# Substitutions in a minibinder against an ArsR family regulator

The target is an ArsR family transcriptional regulator from Gelidibacter.

Target sequence: MVSKIRNDKEHLVERLGVFMEKQEQLAPMAARILSYIILTGKSGTTFEDLVRDLRASKSTISTHLNHLADLKRILYFTKTGDRKKYYTINEDSILQSIDALTESWIFQKELHLEIREYKEKTNQINSNYASKFNLDFHDNYIEFLDEVTKSVSTLKSKILEKNTKL

Starting binder: ESEIEKELEELLEEIDELEEEAEEMEDDEEGKILIKIARIMKKFIRQLLKMLENGEIDEDEEEFLQEAIKNLKNILFLMIIVKLR

Here is the predicted structure of the unmutated complex.
């Protein structure tokens, strides 16, 4: 079985951080800070947690925290009797990500429908069966894009419904 | 075994783990939706693996395959964020 203790938070911070660095076009340390905050969750991440666990200078952590806050990716709260800031993910950022993803998937689905139509028509003209396009990739991908767009849109509606509580 | 096939198999494992975690979420409705998304993703990954095994992904589709893998990773990341928030 995979060693979960060694691979728990430290491993996930690194893996998620590498992914976010590429996907979100973030500096390596900013991505790891964001990953750490995500994995800590609603209890909140302190500045001291980040300096300790990411093993970076205070100035580096401060710079990237300010950058992430300016991008509206994180927020903070305070607790009664405690002067520390507790950073959490900004939920509006999640909704923006859903919108960007679903818009992209709709465009991709439409593109693949057009390419599939072209390939199908070309296959009808082509007399050499061995050179015909296989349409299965487009069919499977179109179905996948349609299904995930619908399900992720439902997820967005649930998140919004929860936020209004009324 | 190709690097792409190994990457898809690793994604299957990660999605399986997330699906199990979604079954334990306090928000049952969000959990059910994450489970549905996980199953949609796994169905598609299995279709990709079958097409790769059979040599059914044409050369002109290689960039689309890479884009599909990027989409799968983006969805997995979204699901992780939603589950952990």
């Amino acid at each position: 079985m995979v060693s979960k203790i060694r691979n728990d938070k430290e491993h996930l911070v690194e893996r998620l951080g590498v992914f976010m660095e590429k996907q979100e076009q973030l500096a390596p340390m900013a991505a790891r800070i964001l990953s750490y905050i995500i994995l800590t969750g609603k209890s909140g991440t302190t500045f001291e947690d980040l300096v300790r666990d990411l093993r970076a200078s205070k100035s580096t952590i401060s710079t990237h925290l300010n950058h992430l806050a300016d991008l509206k990716r994180i927020l903070y709260f305070t607790k009664t009797g405690d002067r520390k800031k507790y950073y959490t993910i900004n939920e509006d950022s999640i909704l923006q990500s859903i919108d960007a993803l679903t818009e992209s998937w709709i465009f991709q689905k439409e593109l693949h429908l057009e390419i599939r139509e072209y390939k199908e028509k070309t296959n009808q003209i082509n007399s050499n069966y061995a050179s015909k396009f296989n349409l299965d990739f487009h069919d499977n991908y179109i179905e996948f894009l349609d299904e995930v767009t619908k399900s992720v849109s439902t997820l967005k509606s649930k998140i919004l419904e929860k936020n209004t509580k009324l | 075994e190709s690097e792409i096939e190994k990457e898809l198999e690793e994604l299957l494992e990660e999605i399986d783990e997330l699906e199990e975690e979604a079954e334990e979420m306090e928000d049952d409705e969000e959990g059910k939706i994450l489970i549905k998304i996980a199953r949609i993703m796994k169905k598609f990954i299995r279709q990709l693996l079958k097409m790769l095994e059979n040599g059914e992904i044409d050369e002109d589709e290689e960039e689309f395959l890479q884009e599909a893998i990027k989409n799968l990773k983006n969805i997995l990341f979204l699901m992780i964020i939603v589950k952990l928030r």

All structures and binding effects described here come from computation, not from measurement.

## Glu14→Phe, Phe64→Arg, Leu72→Phe and Phe77→Lys

This mutant of the binder leaves predicted affinity essentially unchanged, so the starting design remains the running best. In helix 1, Phe14 trades a salt bridge with target Arg15 for packing against it. In helix 3, Lys77 keeps contact with target Phe19 and Met20 and adds a salt bridge to Glu24. Arg64 still meets target His112 and Phe137, and Phe72, like the leucine, rests on Phe144. Gains and losses may cancel.

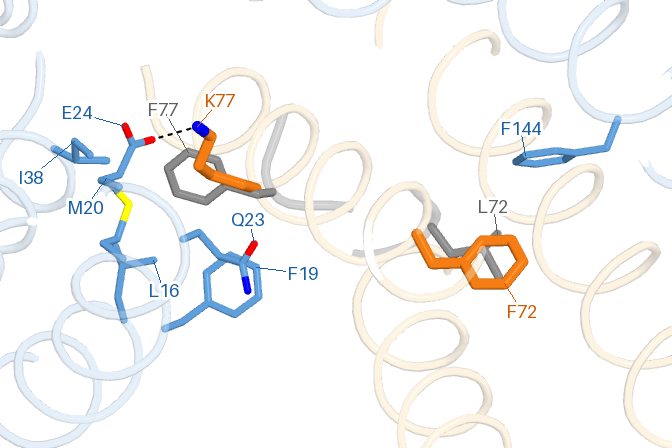
Phe77→Lys and Leu72→Phe near target Phe19, Met20, Glu24 and Phe144, with old side chains gray, new ones orange and target residues blue. Here and below, any dashes link polar atoms that lie close in one sampled model; the discussion ignores those that don't recur across predictions.

## Gln47→Glu, Met51→Ile, Asp60→Lys and Ala68→Val

Computed binding holds level, and the mutant is set aside. In helix 2, Glu47 stays against target Asn140, while Ile51 keeps Asp136 but loses Phe137, which Val68 now reaches from helix 3. Reversing the charge at binder position 60 breaks its salt bridge to target Lys119, but the binder's Asp58 forms one instead, possibly compensating.

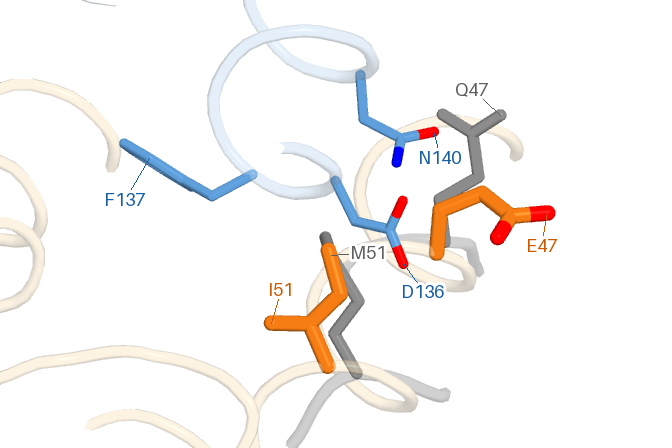
Met51→Ile and Gln47→Glu beside target Asp136, Phe137 and Asn140.

## Ala68→Phe and Leu84→Gln

The predicted effect is neutral, and neither substitution is kept. Both lie in helix 3. Phe68 extends beyond target Tyr141 to Phe144, but the binder's Ile75 loses that same ring, so the added bulk may only redistribute packing. Gln84 retains target Ile38 and adds Leu39, suggesting that this helix end accepts a polar side chain.

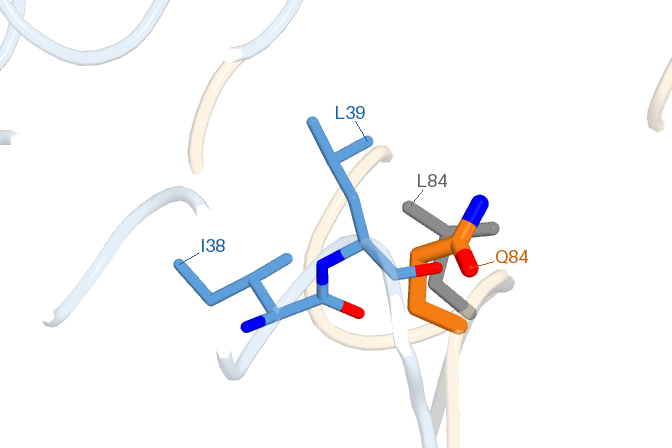
Leu84→Gln next to target Ile38 and Leu39.

## Glu30→Ile, Phe44→Leu, Asn74→Asp and Phe77→Ile

Predicted affinity is higher, and this mutant becomes the running best. In helix 2, Glu30 only grazed the target, whereas Ile30 packs against Leu155, Lys158 and Lys162; a hydrocarbon side chain plausibly suits the leucine and the lysines' aliphatic stems. Leu44 keeps target Tyr141 and Phe144 while releasing Asn140.

In helix 3, Asp74 preserves the hydrogen bond to target Gln23, and Ile77 shifts from Phe19 and Met20 to Phe19 and Gln23. The four substitutions arrive together, so none can be credited alone.

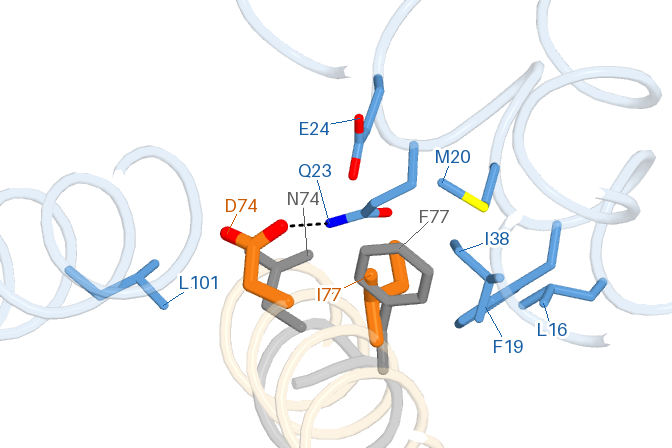
Phe77→Ile and Asn74→Asp with target Phe19, Met20, Gln23 and Leu101.

## Glu21→Ile, Glu24→Phe, Lys73→His and Ile75→Trp

Computed binding goes down, and the running best stands. Binder positions 21 and 24, in helix 1, have no lasting target contact before or after. In helix 3, His73 gives up the lysine's packing on target Phe19 and Gln23. Trp75 keeps target Trp105 but exchanges Phe144 and Val148 for Ile98, Leu101, Val152 and Leu155. Salt bridges to target Lys162 also vanish. The large indole may disturb the fit, though the loss at position 73 could matter too.

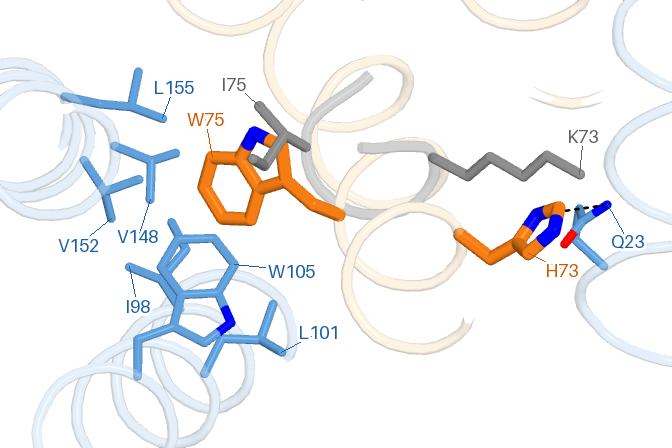
Ile75→Trp and Lys73→His among target Gln23, Ile98, Leu101, Trp105, Val152 and Leu155.

## Lys70→His and Arg85→Asn

The predicted effect is positive, and both substitutions enter the running best. In helix 3, His70 keeps the backbone hydrogen bond to target Gln23 and adds one from its side chain. At the binder's C-terminus, Arg85 paired with target Glu91 and hydrogen-bonded to Asn163. The shorter Asn85 instead bonds to the backbone of target Ile38, bonds through its own backbone to Lys42, and lies against Ile89. These close polar contacts may be worth more than an exposed salt bridge.

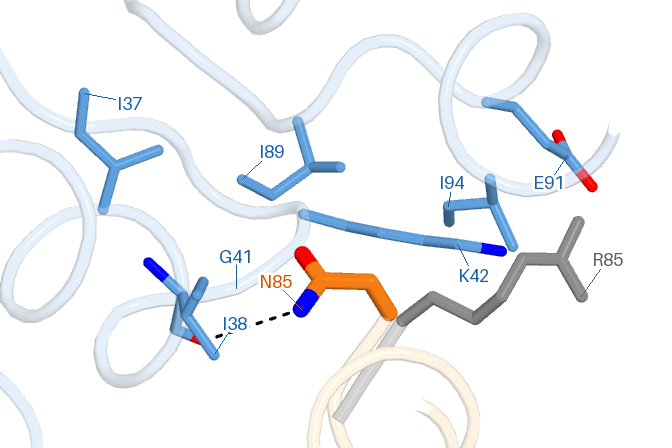
Arg85→Asn with target Ile38, Lys42, Ile89 and Glu91.

## Glu14→Met, Glu61→Asp, Phe64→Gly and Asp74→Ser

Predicted affinity scarcely moves, so nothing is carried forward. Met14 forfeits the salt bridge to target Arg15. Along helix 3, Asp61 holds target Lys119 and adds a hydrogen bond to His138, while Ser74 keeps its bond to Gln23 but leaves Leu101. Gly64 loses nearly all the ring's packing around target His112 and Phe137, which suggests that an aromatic residue is dispensable here.

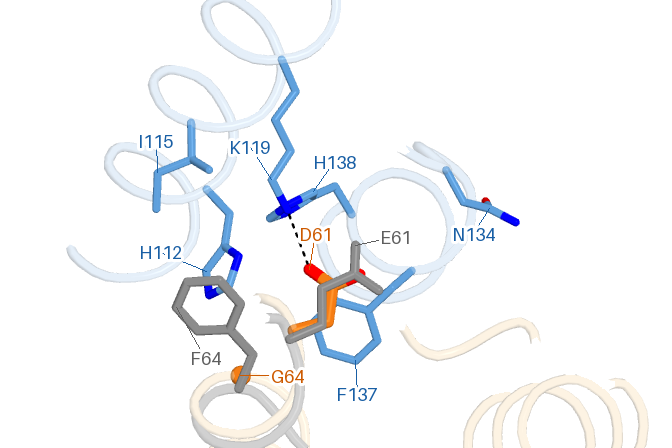
Glu61→Asp and Phe64→Gly facing target His112, Ile115, Lys119, Phe137 and His138.

## Ile33→Thr, Glu61→Asp, Leu65→Ala and Leu72→Met

Computed binding stays about the same, as does the running best. In helix 2, Thr33 is branched like isoleucine and keeps target Thr154 and Leu155, losing Lys158. In helix 3, Asp61 maintains the bridge to target Lys119, Met72 takes over the packing on Phe144, and position 65 only brushes Phe137 with either side chain.

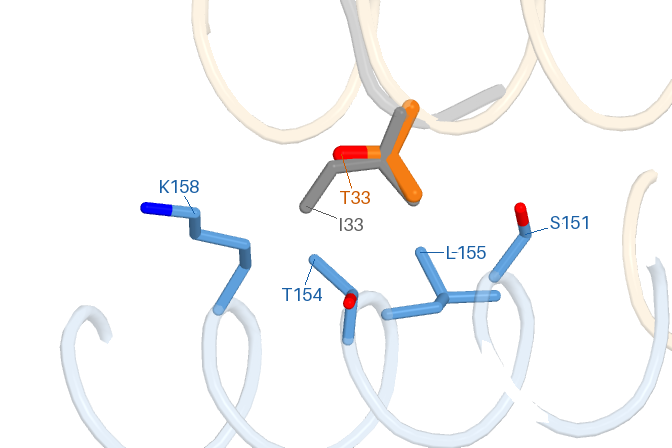
Ile33→Thr against target Ser151, Thr154, Leu155 and Lys158.

## Leu44→Ser and Asp60→Thr

This pair has no clear predicted effect and is not retained. Ser44, in helix 2, still touches target Phe144 but no longer Tyr141. Thr60, in helix 3, replaces the salt bridge to target Lys119 with a hydrogen bond. The binder's Glu67 also loses Tyr141, and the contacts do not explain why this thinner packing is tolerated.

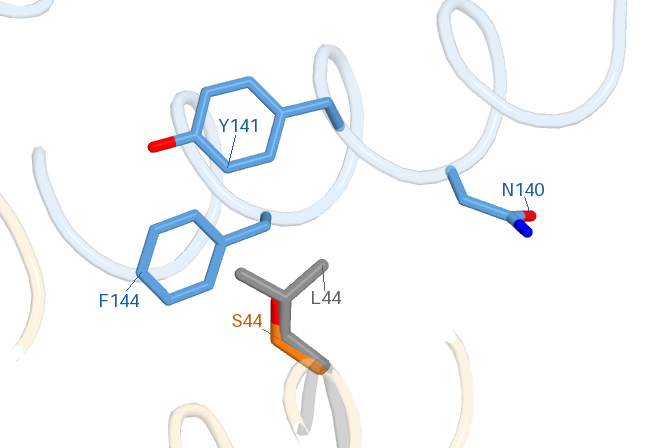
Leu44→Ser near target Asn140, Tyr141 and Phe144.

## Leu11→Pro, Glu17→Gln, Leu65→Ile and Lys73→Ser

Predicted affinity is lower, and the mutant is dropped. Position 11 has no persistent target contact, but proline lacks a backbone amide hydrogen and may disrupt helix 1. Nearby, Gln17 loses faint contact with target Ser3 and Lys4. In helix 3, Ile65 gains packing on target Phe137, while Ser73 keeps Gln23 but loses Phe19. As with His73, uncovering that ring may contribute to the decline.

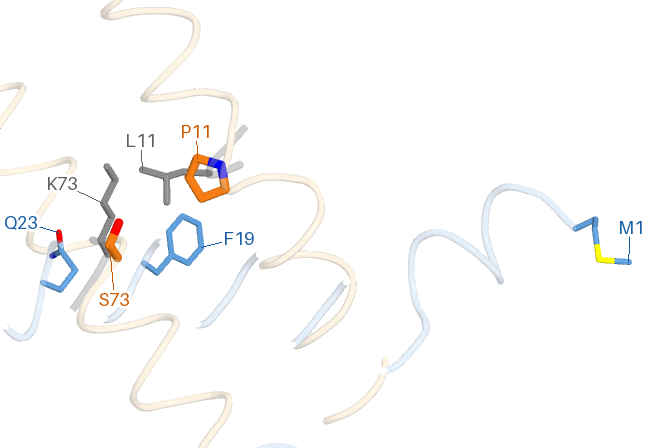
Lys73→Ser and Leu11→Pro with target Met1, Phe19 and Gln23.

## Leu11→Asn, Ile37→Ser, Asp58→Val and Leu76→Met

Computed binding goes down sharply, leaving the running best in place. Ile37, in helix 2, packed on target Ser151 and Val152; the small, polar Ser37 merely skims Phe144, Glu147 and Val148, and the binder shifts on the target. Asn11, loop residue Val58 and Met76 in helix 3 make no stable contact, where the originals made little or none. Loss of a hydrophobic anchor at position 37 is a likely cause, although it is not isolated.

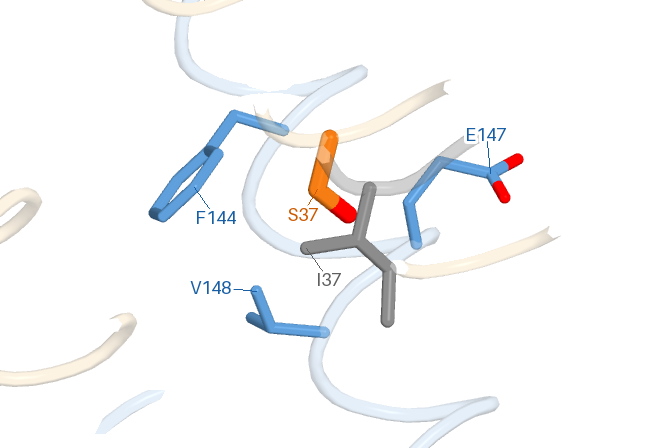
Ile37→Ser near target Phe144, Glu147 and Val148, with the old binder laid onto the new pose.

## Glu14→Gln, Glu56→Asp, Glu61→Asp and Phe64→Asp

The predicted effect is negligible, and the mutant is passed over. Gln14 loses the salt bridge to target Arg15. In the loop before helix 3, Asp56 withdraws from the like charge of target Asp136, while Asp61 keeps Lys119. Asp64 still meets target His112 and Phe137 but not Ile115 or His138. Reduced repulsion may offset the lost contacts.

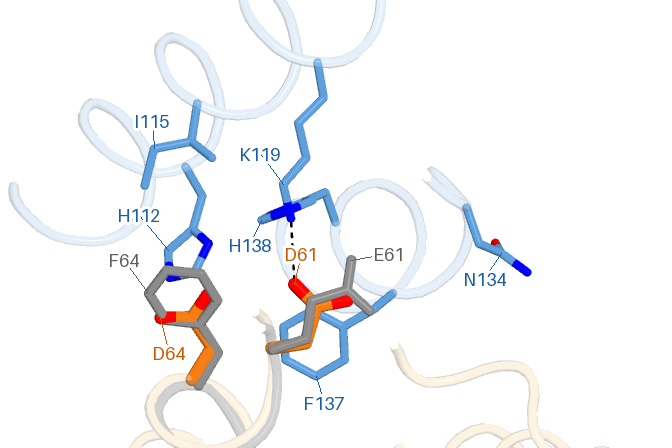
Phe64→Asp and Glu61→Asp beside target His112, Ile115, Lys119, Phe137 and His138.

## Glu14→Gln, Met41→Leu, Glu56→Asp and Ile81→Thr

With predicted affinity roughly unchanged, the running best stays. Gln14 and Asp56 again loosen their contacts with target Arg15 and Asp136. In helix 2, Leu41 packs on target Phe144, which methionine hardly reached. Late in helix 3, Thr81 holds target Ile94 but releases Ile38, so packing gained at one site may balance packing lost at another.

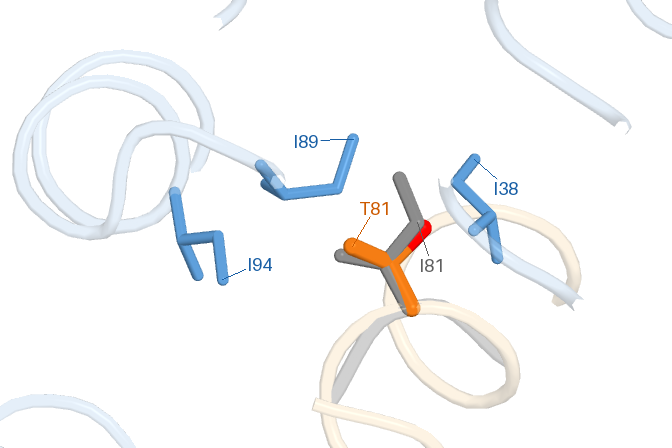
Ile81→Thr with target Ile38, Ile89 and Ile94.

## Leu11→His, Glu14→Asp, Asp60→Glu and Leu78→Ala

The predicted effect is strongly negative, and the mutant is discarded. In helix 1, His11 has no regular target contact and Asp14 keeps the bridge to Arg15. In helix 3, Glu60 loses its bridge to target Lys119, a loss tolerated in earlier mutants. Ala78 cannot reach target Ile98 as leucine did, and may leave a hydrophobic cavity. However, every mutant replacing Leu11 has lower predicted affinity, so that residue may also matter, perhaps for the binder's fold.

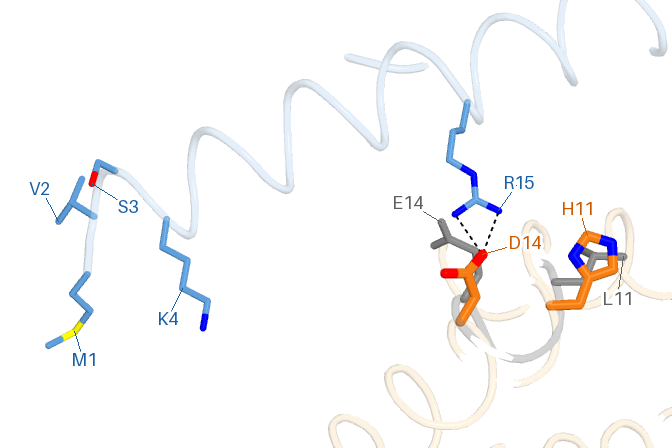
Glu14→Asp and Leu11→His near target Met1, Val2, Ser3, Lys4 and Arg15.

## Ile33→Val, Phe64→Asp, Ile81→Thr and Leu84→Asn

Computed binding goes up, making this mutant the running best. Val33, in helix 2, keeps target Thr154 and Leu155 but loses Lys158. In helix 3, Asp64 retains target His112 and Phe137, Thr81 holds both Ile38 and Ile94, and Asn84 adds Ile38 to its contact with Leu39. Smaller side chains may let the helices settle more comfortably, but the contacts give no clear explanation. Asp64 and Thr81 each appeared earlier in neutral mutants, so the gain belongs to the combination.

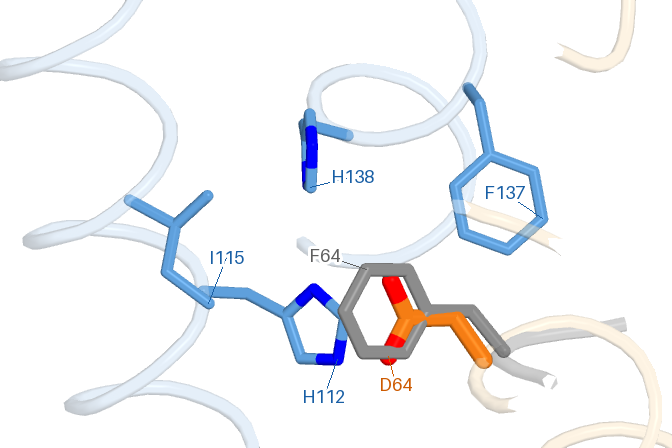
Phe64→Asp facing target His112, Ile115, Phe137 and His138.

## Glu14→Gln, Met51→Leu, Glu61→Asp and Glu67→Val

No appreciable change in affinity is predicted, and these substitutions are left behind. Gln14 again gives up target Arg15, while Leu51 matches methionine's packing on Asp136 and Phe137. In helix 3, Val67 cannot make the glutamate's hydrogen bonds to target His112 and Tyr141. A new bond from Asp61 to target His138, with extra packing along helix 2, may compensate.

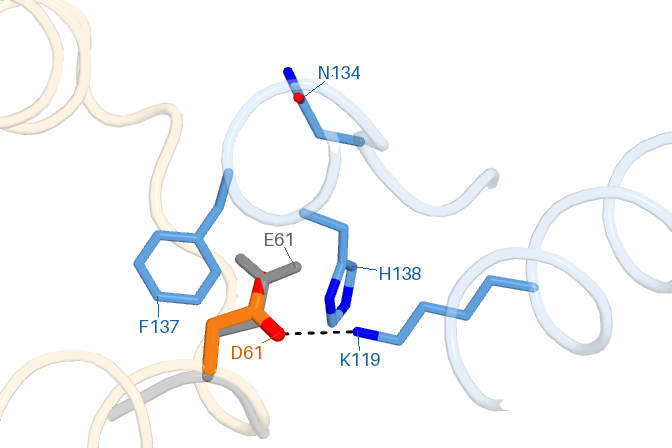
Glu61→Asp with target Lys119, Asn134, Phe137 and His138.

## Asp27→Tyr, Val33→Asn, Leu65→Tyr and Val82→Gln

Computed binding is about level, so the running best is unaltered. Tyr27, in the loop before helix 2, loses the salt bridge to target Lys162. Asn33 stays on target Leu155 and hydrogen-bonds to the backbone there and at Ser151, which may offset its polarity. In helix 3, Tyr65 gains packing on target Phe137, while Gln82 keeps Ile159 but leaves Leu155.

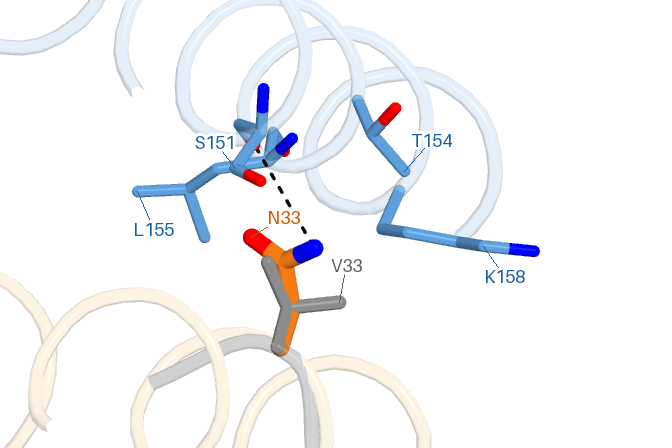
Val33→Asn against target Ser151, Thr154, Leu155 and Lys158.

## Lys36→Arg, Glu53→Lys, Glu61→Asp and Glu67→Val

The predicted effect is neutral, and the mutant is not adopted. In helix 2, position 36 still only grazes target Ser151, and position 53 remains out of contact. Asp61 preserves its pairing with target Lys119. Val67 again sheds the hydrogen bonds to target His112 and Tyr141, suggesting that they add little net binding.

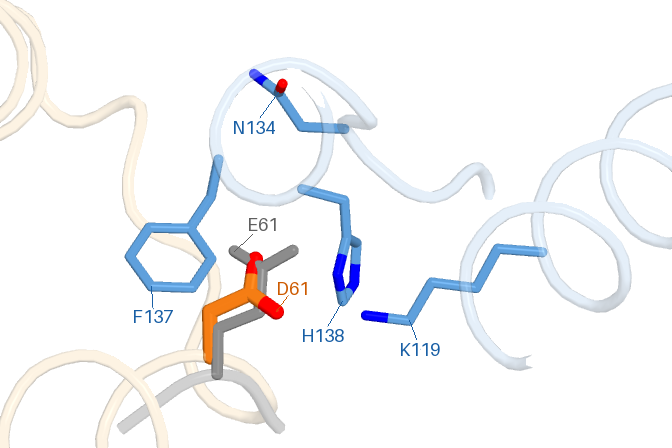
Glu61→Asp near target Lys119, Asn134, Phe137 and His138.

## The final design and what the predictions favor

The best design overall carries Glu30→Ile, Ile33→Val, Phe44→Leu, Phe64→Asp, Lys70→His, Asn74→Asp, Phe77→Ile, Ile81→Thr, Leu84→Asn and Arg85→Asn. Its predicted affinity is much higher than that of the starting design, and its interface is modelled with confidence.

Final binder: ESEIEKELEELLEEIDELEEEAEEMEDDEIGKVLIKIARIMKKLIRQLLKMLENGEIDEDEEEDLQEAIHNLKDILILMITVKNN

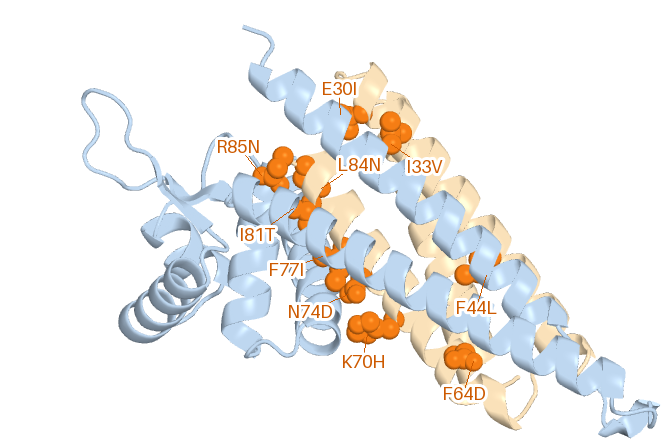
The final complex, with the target pale blue, the binder pale orange and side chains that differ from the start as orange spheres.

The predictions favor aliphatic side chains along binder helices 2 and 3: Ile30 against target Ile159, Ile37 against Ser151, Val152 and Leu155, Ile75 against Trp105 and Val148, and Leu78 against Ile98. Binder Leu44 and Leu72 cover target Phe144, though both tolerate change, while Lys73 and Ile77 cover Phe19.

Polar groups are favored where they find close partners: binder His70 and Asp74 at target Gln23, Asn71 at Trp105, Gln108 and Tyr141, and Asn85 at the Ile38 backbone. Modest size suffices at binder positions 33, 64, 81 and 84, and the salt bridges from positions 14, 27 and 60 appear individually dispensable.

The predictions argue against shrinking binder Ile37 or Leu78, enlarging Ile75 to tryptophan, shortening Lys73, or replacing Leu11, which touches target Phe19 in the final model. Each warning is an inference from mutants bearing several substitutions at once.